Reworking an antibody interface on hemerythrin

The target is hemerythrin from Hyphomicrobiales.

Target sequence: MSTSKANDTILDVRQIMPHMRHPLIFDTFDQLEPGKSFLVVNDHDPRPLLYRFGINYPGKFDWDYVAKGPEIWKVRISREAE

Starting antibody Fv, with each chain numbered in order from its first residue: VH: EVQLVESGGGLVQPGGSLRLSCAASGFTLSSGLVHWVRQAPGKGLEWVAVVFIDIDDTNYADSVKGRFTISADTSKNTAYLQMNSLRAEDTAVYYCSRWRIKGGFKYNYWGQGTLVTVSS VL: DIQMTQSPSSLSASVGDRVTITCRASQDIGGFLAWYQQKPGKAPKLLIYSASYLASGVPSRFSGSRSGTDFTLTISSLQPEDFATYYCQQLNLLINTSTFGQGTKVEIK

Backbone model:
Amino acid sequence: MSTSKANDTILDVRQIMPHMRHPLIFDTFDQLEPGKSFLVVNDHDPRPLLYRFGINYPGKFDWDYVAKGPEIWKVRISREAE
Amino acid sequence: EVQLVESGGGLVQPGGSLRLSCAASGFTLSSGLVHWVRQAPGKGLEWVAVVFIDIDDTNYADSVKGRFTISADTSKNTAYLQMNSLRAEDTAVYYCSRWRIKGGFKYNYWGQGTLVTVSS
Amino acid sequence: DIQMTQSPSSLSASVGDRVTITCRASQDIGGFLAWYQQKPGKAPKLLIYSASYLASGVPSRFSGSRSGTDFTLTISSLQPEDFATYYCQQLNLLINTSTFGQGTKVEIK
Repeated sequence: MSTSKANDTILDVRQIMPHMRHPLIFDTFDQLEPGKSFLVVNDHDPRPLLYRFGINYPGKFDWDYVAKGPEIWKVRISREAE
Repeated sequence: EVQLVESGGGLVQPGGSLRLSCAASGFTLSSGLVHWVRQAPGKGLEWVAVVFIDIDDTNYADSVKGRFTISADTSKNTAYLQMNSLRAEDTAVYYCSRWRIKGGFKYNYWGQGTLVTVSS
Repeated sequence: DIQMTQSPSSLSASVGDRVTITCRASQDIGGFLAWYQQKPGKAPKLLIYSASYLASGVPSRFSGSRSGTDFTLTISSLQPEDFATYYCQQLNLLINTSTFGQGTKVEIK
């Protein structure tokens, strides 16, 4: 049974230089405990990030769109519990 | 139990239309990729279309662009393939196939297929 | 357009043989490549996801590997139930497309 809380740690990257966004997000994921999540807030569809997660963390992550633009995009990224 | 069940196949004349359904059960079809994949008798698998359900993003193989439309209706837990202007070369078993994003793209499901025959 | 060139188109092998099947992508696709097994009259069944990861319930004699744009499916010791047709599939999440290789029929010698 999951006991996860409704509030995710929020990582708003809209004020981060574009080339630094993915490294920051991956660092955050690497520090995440299994079964935990964080919310990425972005200014465009982070589809390229999803692609890189699929390559770098196959079988190890979840991805849920929480807001779908047009101006604000939010994705909950979770680390698989196992 | 997760299942995908295709329906709507049958015999149709060239130039006709059919709508295929891919009904999901055992989960809510609200995210992930649904592909339509076809296989002509004695031939290999051919990708036809995809919908990325989360953002309603669709794409098609060149061979069907302008004739086929993929969609998903989350209220009916069903994906569809609307096929117009059918040709003999569209004759095939049509499968729906799903990639789940949850779990990092390690889960893939297929239906049993539905036969479409385009013949005079 | 990404083309997947699969080889060989068919092969004959005996139980116990090591079998190798190759797919080459026409350009860099990263690691989004799946391998499937299909038996006559059945839907394809996933064997390998993300080039080298074994799908749930698939025997460990199946393995996948990648070298650049070349992808390989290996069956270390062929079993009677492994006589089937095998396909690779690439997925391109960036432009939302997919392609299959032409297939490899593995027949009993």

The structures here are predictions, and so are the verdicts on binding, which derive from how those predicted interfaces score; nothing was measured.

1. The first round paired H:Lys106→Gln, in CDR-H3, with L:Phe32→Leu, in CDR-L1. H:Lys106 had packed on target Gly59, while L:Phe32 lay against target Tyr51, Gly54 and Ile55. Predicted affinity for the target was maintained, so the starting design remained the current lead. H:Gln106 made a side-chain hydrogen bond to the backbone of Gly59, and L:Leu32 kept Tyr51 and Gly54 but lost Ile55. Leucine is probably greasy enough to hold most of that patch, though the pair cannot show what each substitution did alone.

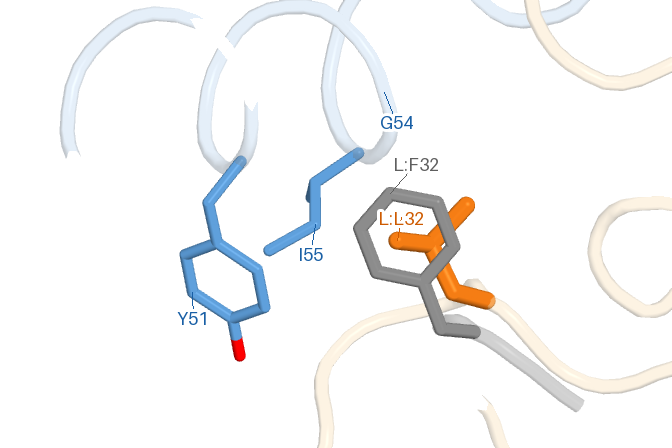
L:Phe32→Leu beside target Tyr51, Gly54 and Ile55, with the old side chain in gray, the new one in orange and the target's residues in blue. Throughout, dashed lines are the polar contacts of just the one model drawn; the description keeps to bonds found in a majority of the models.

2. This round combined H:Ile101→Thr, in CDR-H3, with L:Leu93→Ile, in CDR-L3. H:Ile101 had packed on target Trp63. L:Leu93 had packed on Leu50 and Tyr51 while its backbone hydrogen-bonded to Arg47. According to the prediction, the double variant bound better than the current lead, and it took over that role. H:Thr101 gained a backbone-to-backbone hydrogen bond with Trp63 and a second one from its side chain to that residue's backbone. L:Ile93 kept its Arg47 bond and Tyr51 but lost Leu50. The new hydrogen bonds are a plausible source of the gain, although the two substitutions were not separated.

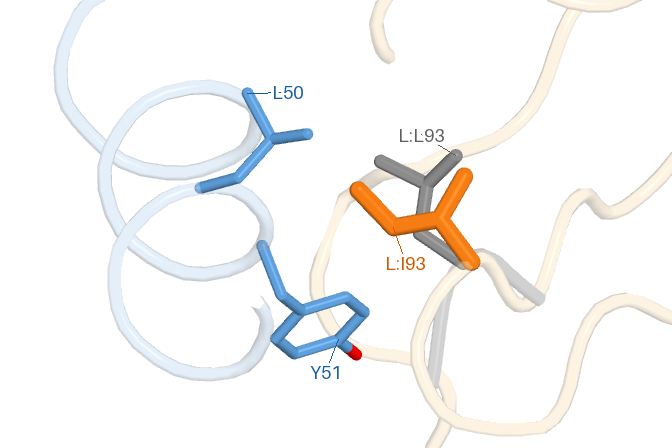
L:Leu93→Ile beside target Leu50 and Tyr51.

3. Four substitutions came together: H:Ile55→Glu in CDR-H2, L:Ile29→Tyr in CDR-L1, L:Tyr49→Asp in the framework and L:Ser50→Ala in CDR-L2. H:Ile55 had packed on target Tyr65, L:Ile29 had offered a backbone hydrogen bond to Tyr51, and L:Tyr49 and L:Ser50 had both rested on Pro58. Predicted binding went down, and the lead stood. H:Glu55 formed a salt bridge with Arg47 and a hydrogen bond with Tyr65, but it also sat near the like-charged Asp45. L:Tyr29 and L:Ala50 kept their predecessors' contacts, while L:Asp49 had only a marginal touch on Pro58. Losing the tyrosine ring there may have contributed, but four changes at once leave the cause open.

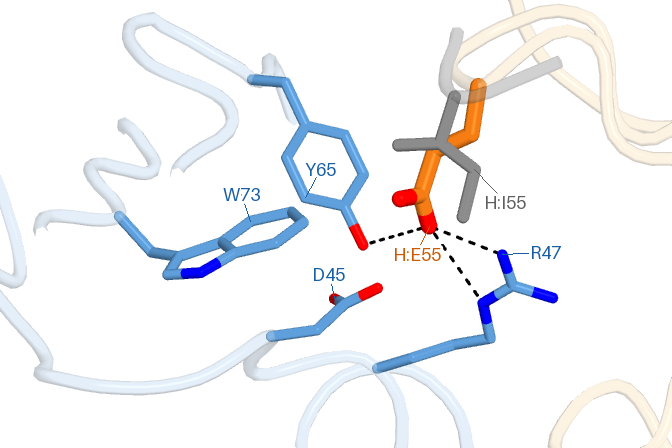
H:Ile55→Glu beside target Asp45, Arg47, Tyr65 and Trp73.

4. Next came H:Phe52→Leu, in CDR-H2, and L:Leu94→Arg, in CDR-L3. H:Phe52 had packed on target Arg47 and Leu50; L:Leu94 had packed on Pro48 and Tyr51. From what the model said, the pair likely diminished binding, and by a large margin, so the lead did not change. H:Leu52 reached only Arg47, and L:Arg94 reached only Tyr51. One likely problem is a positive charge placed where a nonpolar side chain had been, close to the target's own Arg47. How much of the drop belongs to each substitution is unknown.

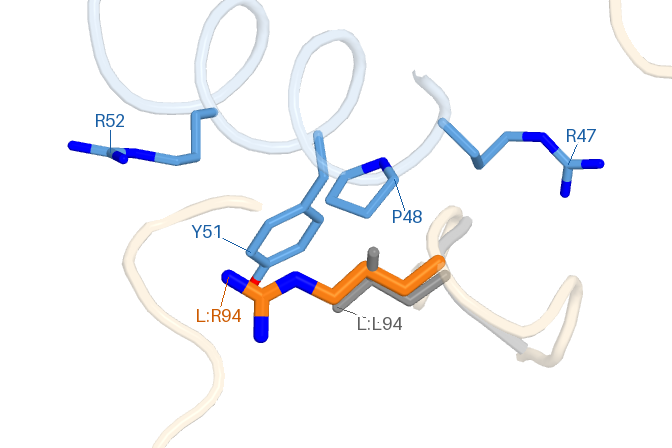
L:Leu94→Arg beside target Arg47, Pro48, Tyr51 and Arg52.

5. This round made H:Thr101→Ala and H:Phe105→Asn in CDR-H3, plus L:Ile29→Met and L:Phe32→Tyr in CDR-L1. H:Thr101 had hydrogen-bonded to target Trp63, and H:Phe105 had packed on Leu50, Gly54 and Phe61. L:Ile29 had a backbone hydrogen bond to Tyr51, and L:Phe32 covered Tyr51, Gly54 and Ile55. In terms of predicted binding, the set was a large step backward from the current lead, which was kept. The model did not settle on a trustworthy placement for this variant, so its new contacts cannot be read. Swapping a large aromatic for polar asparagine at H:105 is a reasonable suspect, but no more than that.

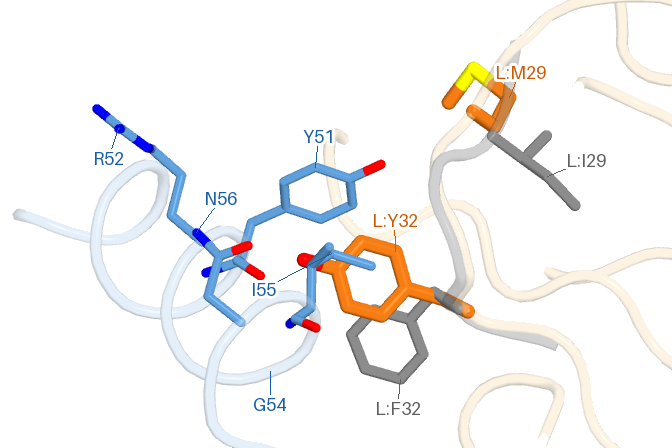
L:Phe32→Tyr and L:Ile29→Met, laid onto the earlier design's pose, near target Tyr51, Arg52, Gly54, Ile55 and Asn56.

6. Here H:Phe105→Met was joined by L:Leu94→Ile. As before, H:Phe105 packed on target Leu50, Gly54 and Phe61, and L:Leu94 on Pro48 and Tyr51. Predicted affinity decreased relative to the current lead, which stayed in place. H:Met105 was left with a faint contact on Phe61, and L:Ile94 held Tyr51 but not Pro48. Methionine has no aromatic ring to fill the space between those target residues, which may explain part of the loss.

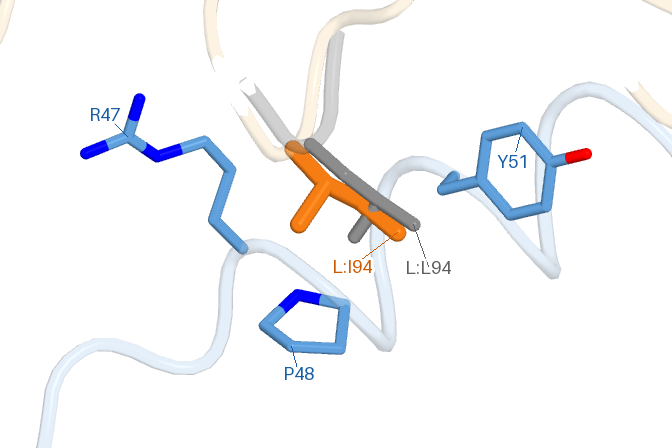
L:Leu94→Ile beside target Arg47, Pro48 and Tyr51.

7. H:Phe52→Ile and L:Tyr49→Ser were tried together. H:Phe52 packed on target Arg47 and Leu50, and L:Tyr49 on Pro58. The prediction had this variant binding worse than the current lead, so nothing was carried forward. H:Ile52 only grazed Arg47, and L:Ser49 had no lasting contact. The change spread into CDR-H3: H:Thr101 lost its backbone pairing with Trp63 and H:Gly104 lost its own with Gly59, although H:Lys102 gained a salt bridge with Glu80. Both substitutions removed an aromatic ring, so lost packing is a likely reason.

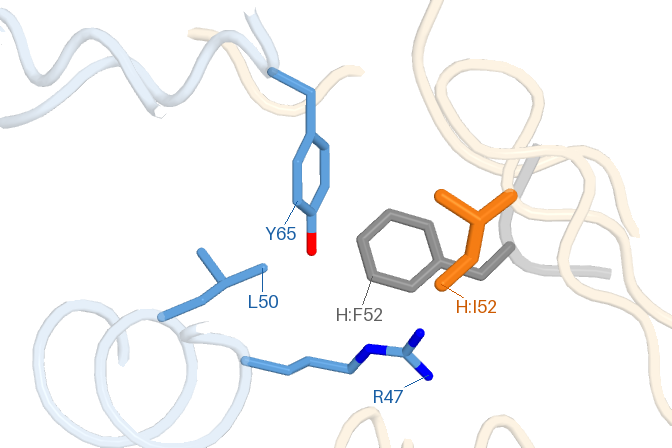
H:Phe52→Ile beside target Arg47, Leu50 and Tyr65.

8. Two neighbors in CDR-L1 changed: L:Gly31→Asn and L:Phe32→Tyr. L:Gly31 had barely met target Ile55, while L:Phe32 packed on Tyr51, Gly54 and Ile55. Predicted binding went up, and this variant became the current lead. L:Asn31 made a side-chain hydrogen bond to the backbone of Gly54 and packed on Ile55. L:Tyr32 kept all three of the old contacts and added a side-chain hydrogen bond to the backbone of Tyr51. Polar groups added without giving up the aromatic packing probably helped, though credit cannot be divided between the two. Nearby, L:Tyr49 moved its packing from Pro58 to Gly59.

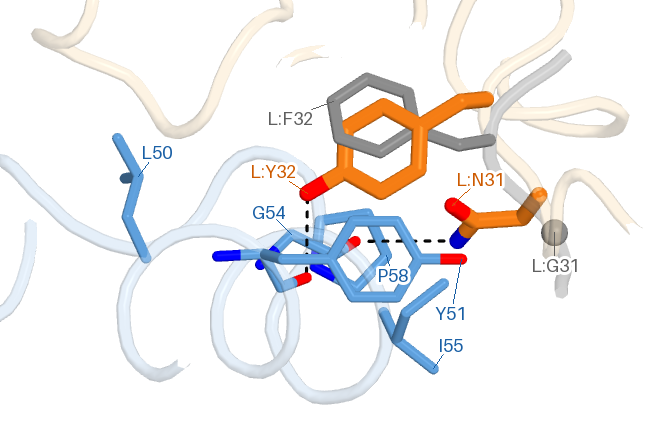
L:Phe32→Tyr and L:Gly31→Asn beside target Leu50, Tyr51, Gly54, Ile55 and Pro58.

9. This round set H:Thr101→Leu alongside L:Asn96→Asp, in CDR-L3. H:Thr101 hydrogen-bonded to target Trp63 through both its backbone and its side chain, and L:Asn96 hardly reached Arg47. From what the model said, the pair likely had no effect on binding, and the lead was retained. H:Leu101 kept the backbone pairing and packed on Trp63, while L:Asp96 formed a salt bridge with Arg47. Nonpolar packing may have made up for the lost side-chain hydrogen bond. Why the added salt bridge brought no overall gain is not clear from the contacts.

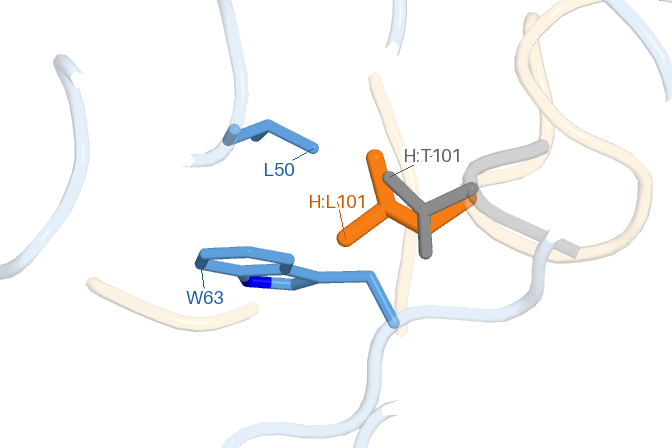
H:Thr101→Leu beside target Leu50 and Trp63.

10. H:Gly104→Tyr, in CDR-H3, was combined with L:Leu94→Asp. H:Gly104 paired backbone to backbone with target Gly59 and Phe61, and L:Leu94 packed on Pro48 and Tyr51. In terms of predicted binding, the result was a step backward from the current lead, which remained. H:Tyr104 kept both pairings and added packing on Leu50, Phe61 and Trp63, but H:Phe105 lost Leu50. L:Asp94 kept only Tyr51. A charged side chain in place of a nonpolar one at L:94 is a plausible cost, and the tyrosine's extra contacts did not rescue the design.

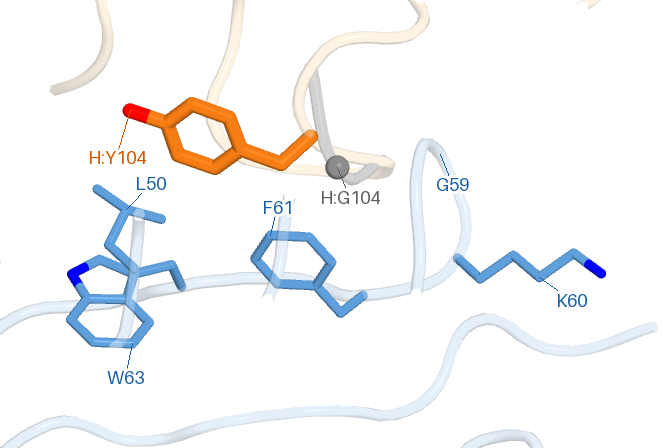
H:Gly104→Tyr beside target Leu50, Gly59, Lys60, Phe61 and Trp63.

11. H:Thr101→Ser was paired with L:Ser50→Gln, in CDR-L2. H:Thr101 held target Trp63 by its two kinds of hydrogen bond, and L:Ser50 scarcely met Pro58. Predicted affinity decreased against the current lead, so the lead was unchanged. H:Ser101 kept the side-chain hydrogen bond but lost the backbone pairing, and L:Gln50 packed on Pro58. Elsewhere, H:Gly104 lost its pairing with Gly59, H:Phe105 lost Phe61 and L:Asn31 lost its bond to Gly54. The weakened backbone pairing along CDR-H3 probably mattered more than the new contact at Pro58.

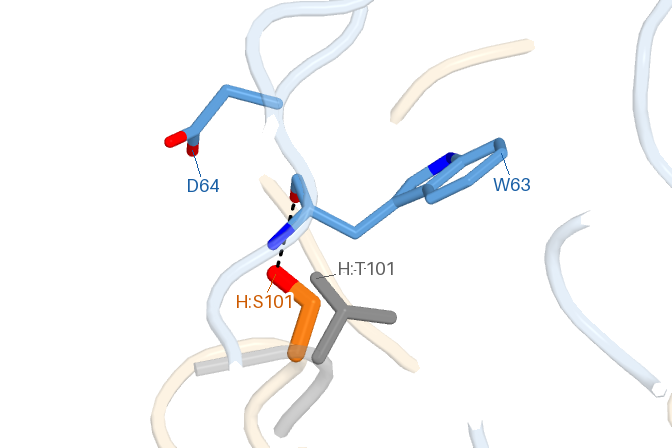
H:Thr101→Ser beside target Trp63 and Asp64.

12. H:Gly103→Ala, in CDR-H3, came with a second try of L:Leu94→Asp. H:Gly103 paired with the backbone of target Phe61 and made a backbone hydrogen bond to Asp62; L:Leu94 packed on Pro48 and Tyr51. According to the prediction, this variant bound worse than the current lead, which held. H:Ala103 kept both hydrogen bonds and gained packing on Glu80, while L:Asp94 again lost Pro48. With the H:103 contacts intact, the aspartate is the likelier culprit, but the pair does not prove it.

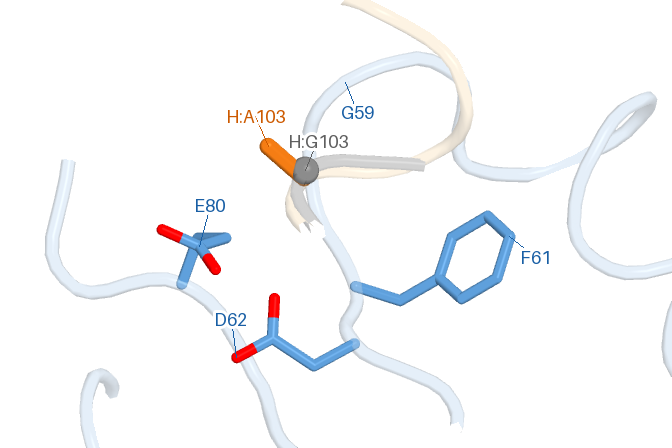
H:Gly103→Ala beside target Gly59, Phe61, Asp62 and Glu80.

13. Two CDR-H3 positions changed together: H:Thr101→Tyr and H:Gly104→Met. H:Thr101 hydrogen-bonded to target Trp63, and H:Gly104 paired with Gly59 and Phe61. Predicted binding went down sharply, and the lead was kept. H:Tyr101 packed on Leu50 and Trp63 without any of the former hydrogen bonds, and H:Met104 made only weak contacts with Leu50, Gly54 and Phe61. H:Phe105 also lost Leu50 and Phe61, and H:Lys102 lost its salt bridge with Asp62. Two bulky side chains probably disturbed the whole loop.

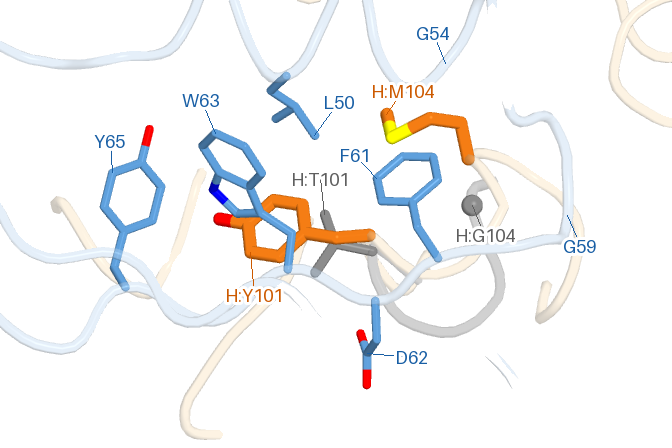
H:Thr101→Tyr and H:Gly104→Met beside target Leu50, Gly54, Gly59, Phe61, Asp62, Trp63 and Tyr65.

14. H:Thr101→Pro was tested with L:Leu94→Ile. The old residues were the same hydrogen-bonding threonine at target Trp63 and the leucine packed on Pro48 and Tyr51. From what the model said, the pair likely diminished binding, leaving the lead as it was. H:Pro101 packed on Trp63 but lost both hydrogen bonds. L:Ile94 packed on Arg47 and Tyr51 and gained a backbone hydrogen bond to Arg47, yet again missed Pro48. Proline has no backbone N–H to offer, which fits the lost pairing.

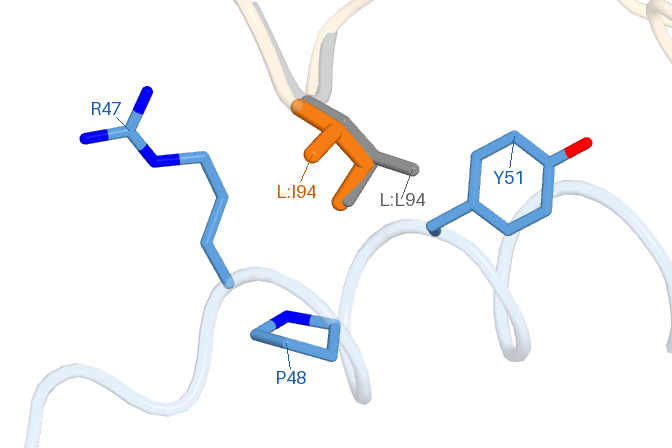
L:Leu94→Ile, now tried with H:Thr101→Pro, beside target Arg47, Pro48 and Tyr51.

15. H:Phe52→Tyr was joined by L:Ser50→Ala. H:Phe52 packed on target Arg47 and Leu50, and L:Ser50 just brushed Pro58. In terms of predicted binding, the pair was neither a gain nor a loss relative to the current lead, which therefore stayed. H:Tyr52 kept both contacts and added Tyr65, while L:Ala50 brushed Pro58 as serine had. H:Gly104 lost its pairing with Gly59 and H:Phe105 lost Phe61. Keeping an aromatic ring at H:52 probably preserved most of what phenylalanine did there.

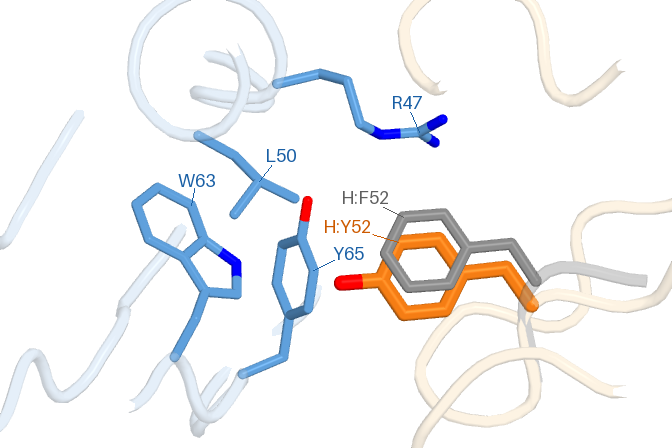
H:Phe52→Tyr beside target Arg47, Leu50, Trp63 and Tyr65.

16. Four substitutions were made: H:Arg100→Ser and H:Thr101→Leu in CDR-H3, L:Gly30→His in CDR-L1 and L:Asn96→Asp in CDR-L3. H:Arg100 had no lasting contact, H:Thr101 hydrogen-bonded to target Trp63, L:Gly30 barely met Tyr51 and Ile55, and L:Asn96 barely met Arg47. Predicted affinity increased, and this variant became the current lead. H:Leu101 kept its backbone pairing and packed on Trp63 and Tyr65, L:His30 packed on Tyr51 and Ile55, and L:Asp96 formed a salt bridge with Arg47. H:Lys102 lost its salt bridge with Asp62. The leucine and aspartate had been neutral as a pair in round 9, so the gain probably needed H:Ser100, L:His30 or both; the histidine's new packing is the more visible candidate.

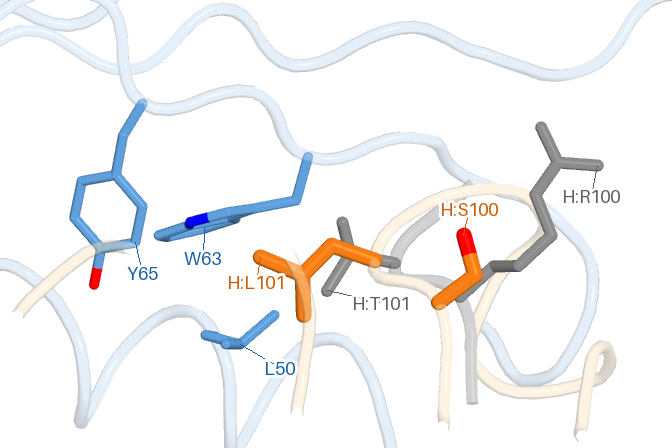
H:Thr101→Leu and H:Arg100→Ser beside target Leu50, Trp63 and Tyr65.

17. H:Asp54→His, in CDR-H2, was combined with L:Tyr53→Val, in CDR-L2. H:Asp54 packed on target Tyr65 and made a backbone hydrogen bond to Lys68; L:Tyr53 packed on Pro58. According to the prediction, this variant bound worse than the current lead, which was kept. H:His54 retained both contacts and added packing on Lys68, but L:Val53 had no stable contact and L:Leu94 lost its backbone hydrogen bond to Arg47. The smaller, non-aromatic valine probably cost the packing on Pro58, though a share of the loss could lie with the histidine.

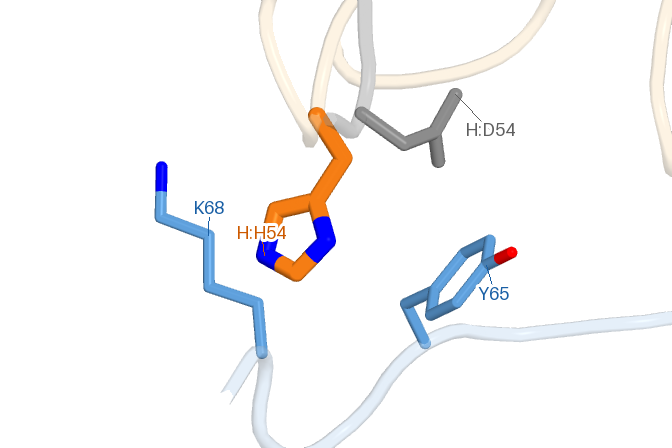
H:Asp54→His beside target Tyr65 and Lys68.

The best design overall was the round 16 variant, predicted to bind far better than the starting antibody. It differs from the start by H:Arg100→Ser, H:Ile101→Leu, L:Gly30→His, L:Gly31→Asn, L:Phe32→Tyr, L:Leu93→Ile and L:Asn96→Asp.

Final antibody Fv: VH: EVQLVESGGGLVQPGGSLRLSCAASGFTLSSGLVHWVRQAPGKGLEWVAVVFIDIDDTNYADSVKGRFTISADTSKNTAYLQMNSLRAEDTAVYYCSRWSLKGGFKYNYWGQGTLVTVSS VL: DIQMTQSPSSLSASVGDRVTITCRASQDIHNYLAWYQQKPGKAPKLLIYSASYLASGVPSRFSGSRSGTDFTLTISSLQPEDFATYYCQQLNILIDTSTFGQGTKVEIK

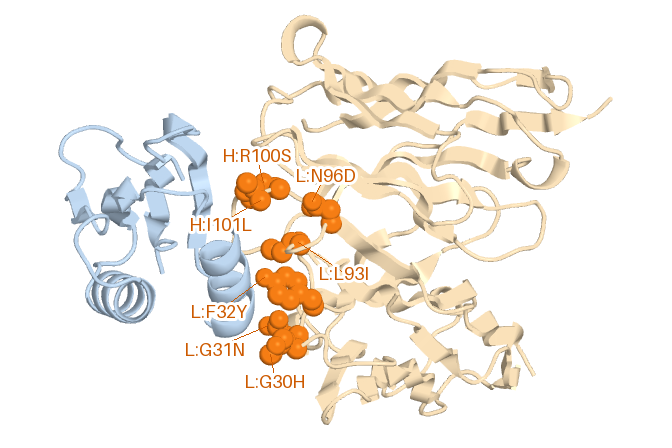
The whole final complex, with the target in pale blue, the binder in pale orange and the side chains that differ from the start shown as orange spheres.

What does this target want from a binder? The predictions favor an aromatic residue at H:52, against target Arg47 and Leu50: tyrosine held level there, while designs with leucine or isoleucine fell. They also favor keeping phenylalanine at H:105, since the designs with asparagine or methionine both lost ground. At H:101, the successful designs kept backbone pairing with Trp63, using threonine or leucine; serine, proline and tyrosine lost it, and their designs fared worse. The neighboring glycines, H:103 and H:104, are best left alone, although their replacements were never tested singly.

On the light chain, L:94 appears to want leucine, packed on Pro48 and Tyr51. Isoleucine, aspartate and arginine all appeared in weaker designs, always with a partner change. Positions L:30 to L:32 favor side chains that cover Tyr51, Gly54 and Ile55, ideally with hydrogen bonds to the target's backbone, as asparagine and tyrosine provided. Tyrosines at L:49 and L:53 look worth keeping near Pro58 and Gly59. An acid at L:96 can pair with Arg47, but that salt bridge showed no clear benefit by itself. The main things to avoid are charge at L:94, small or flexible replacements for the aromatics at H:52 and H:105, and anything at H:101 that breaks the pairing with Trp63.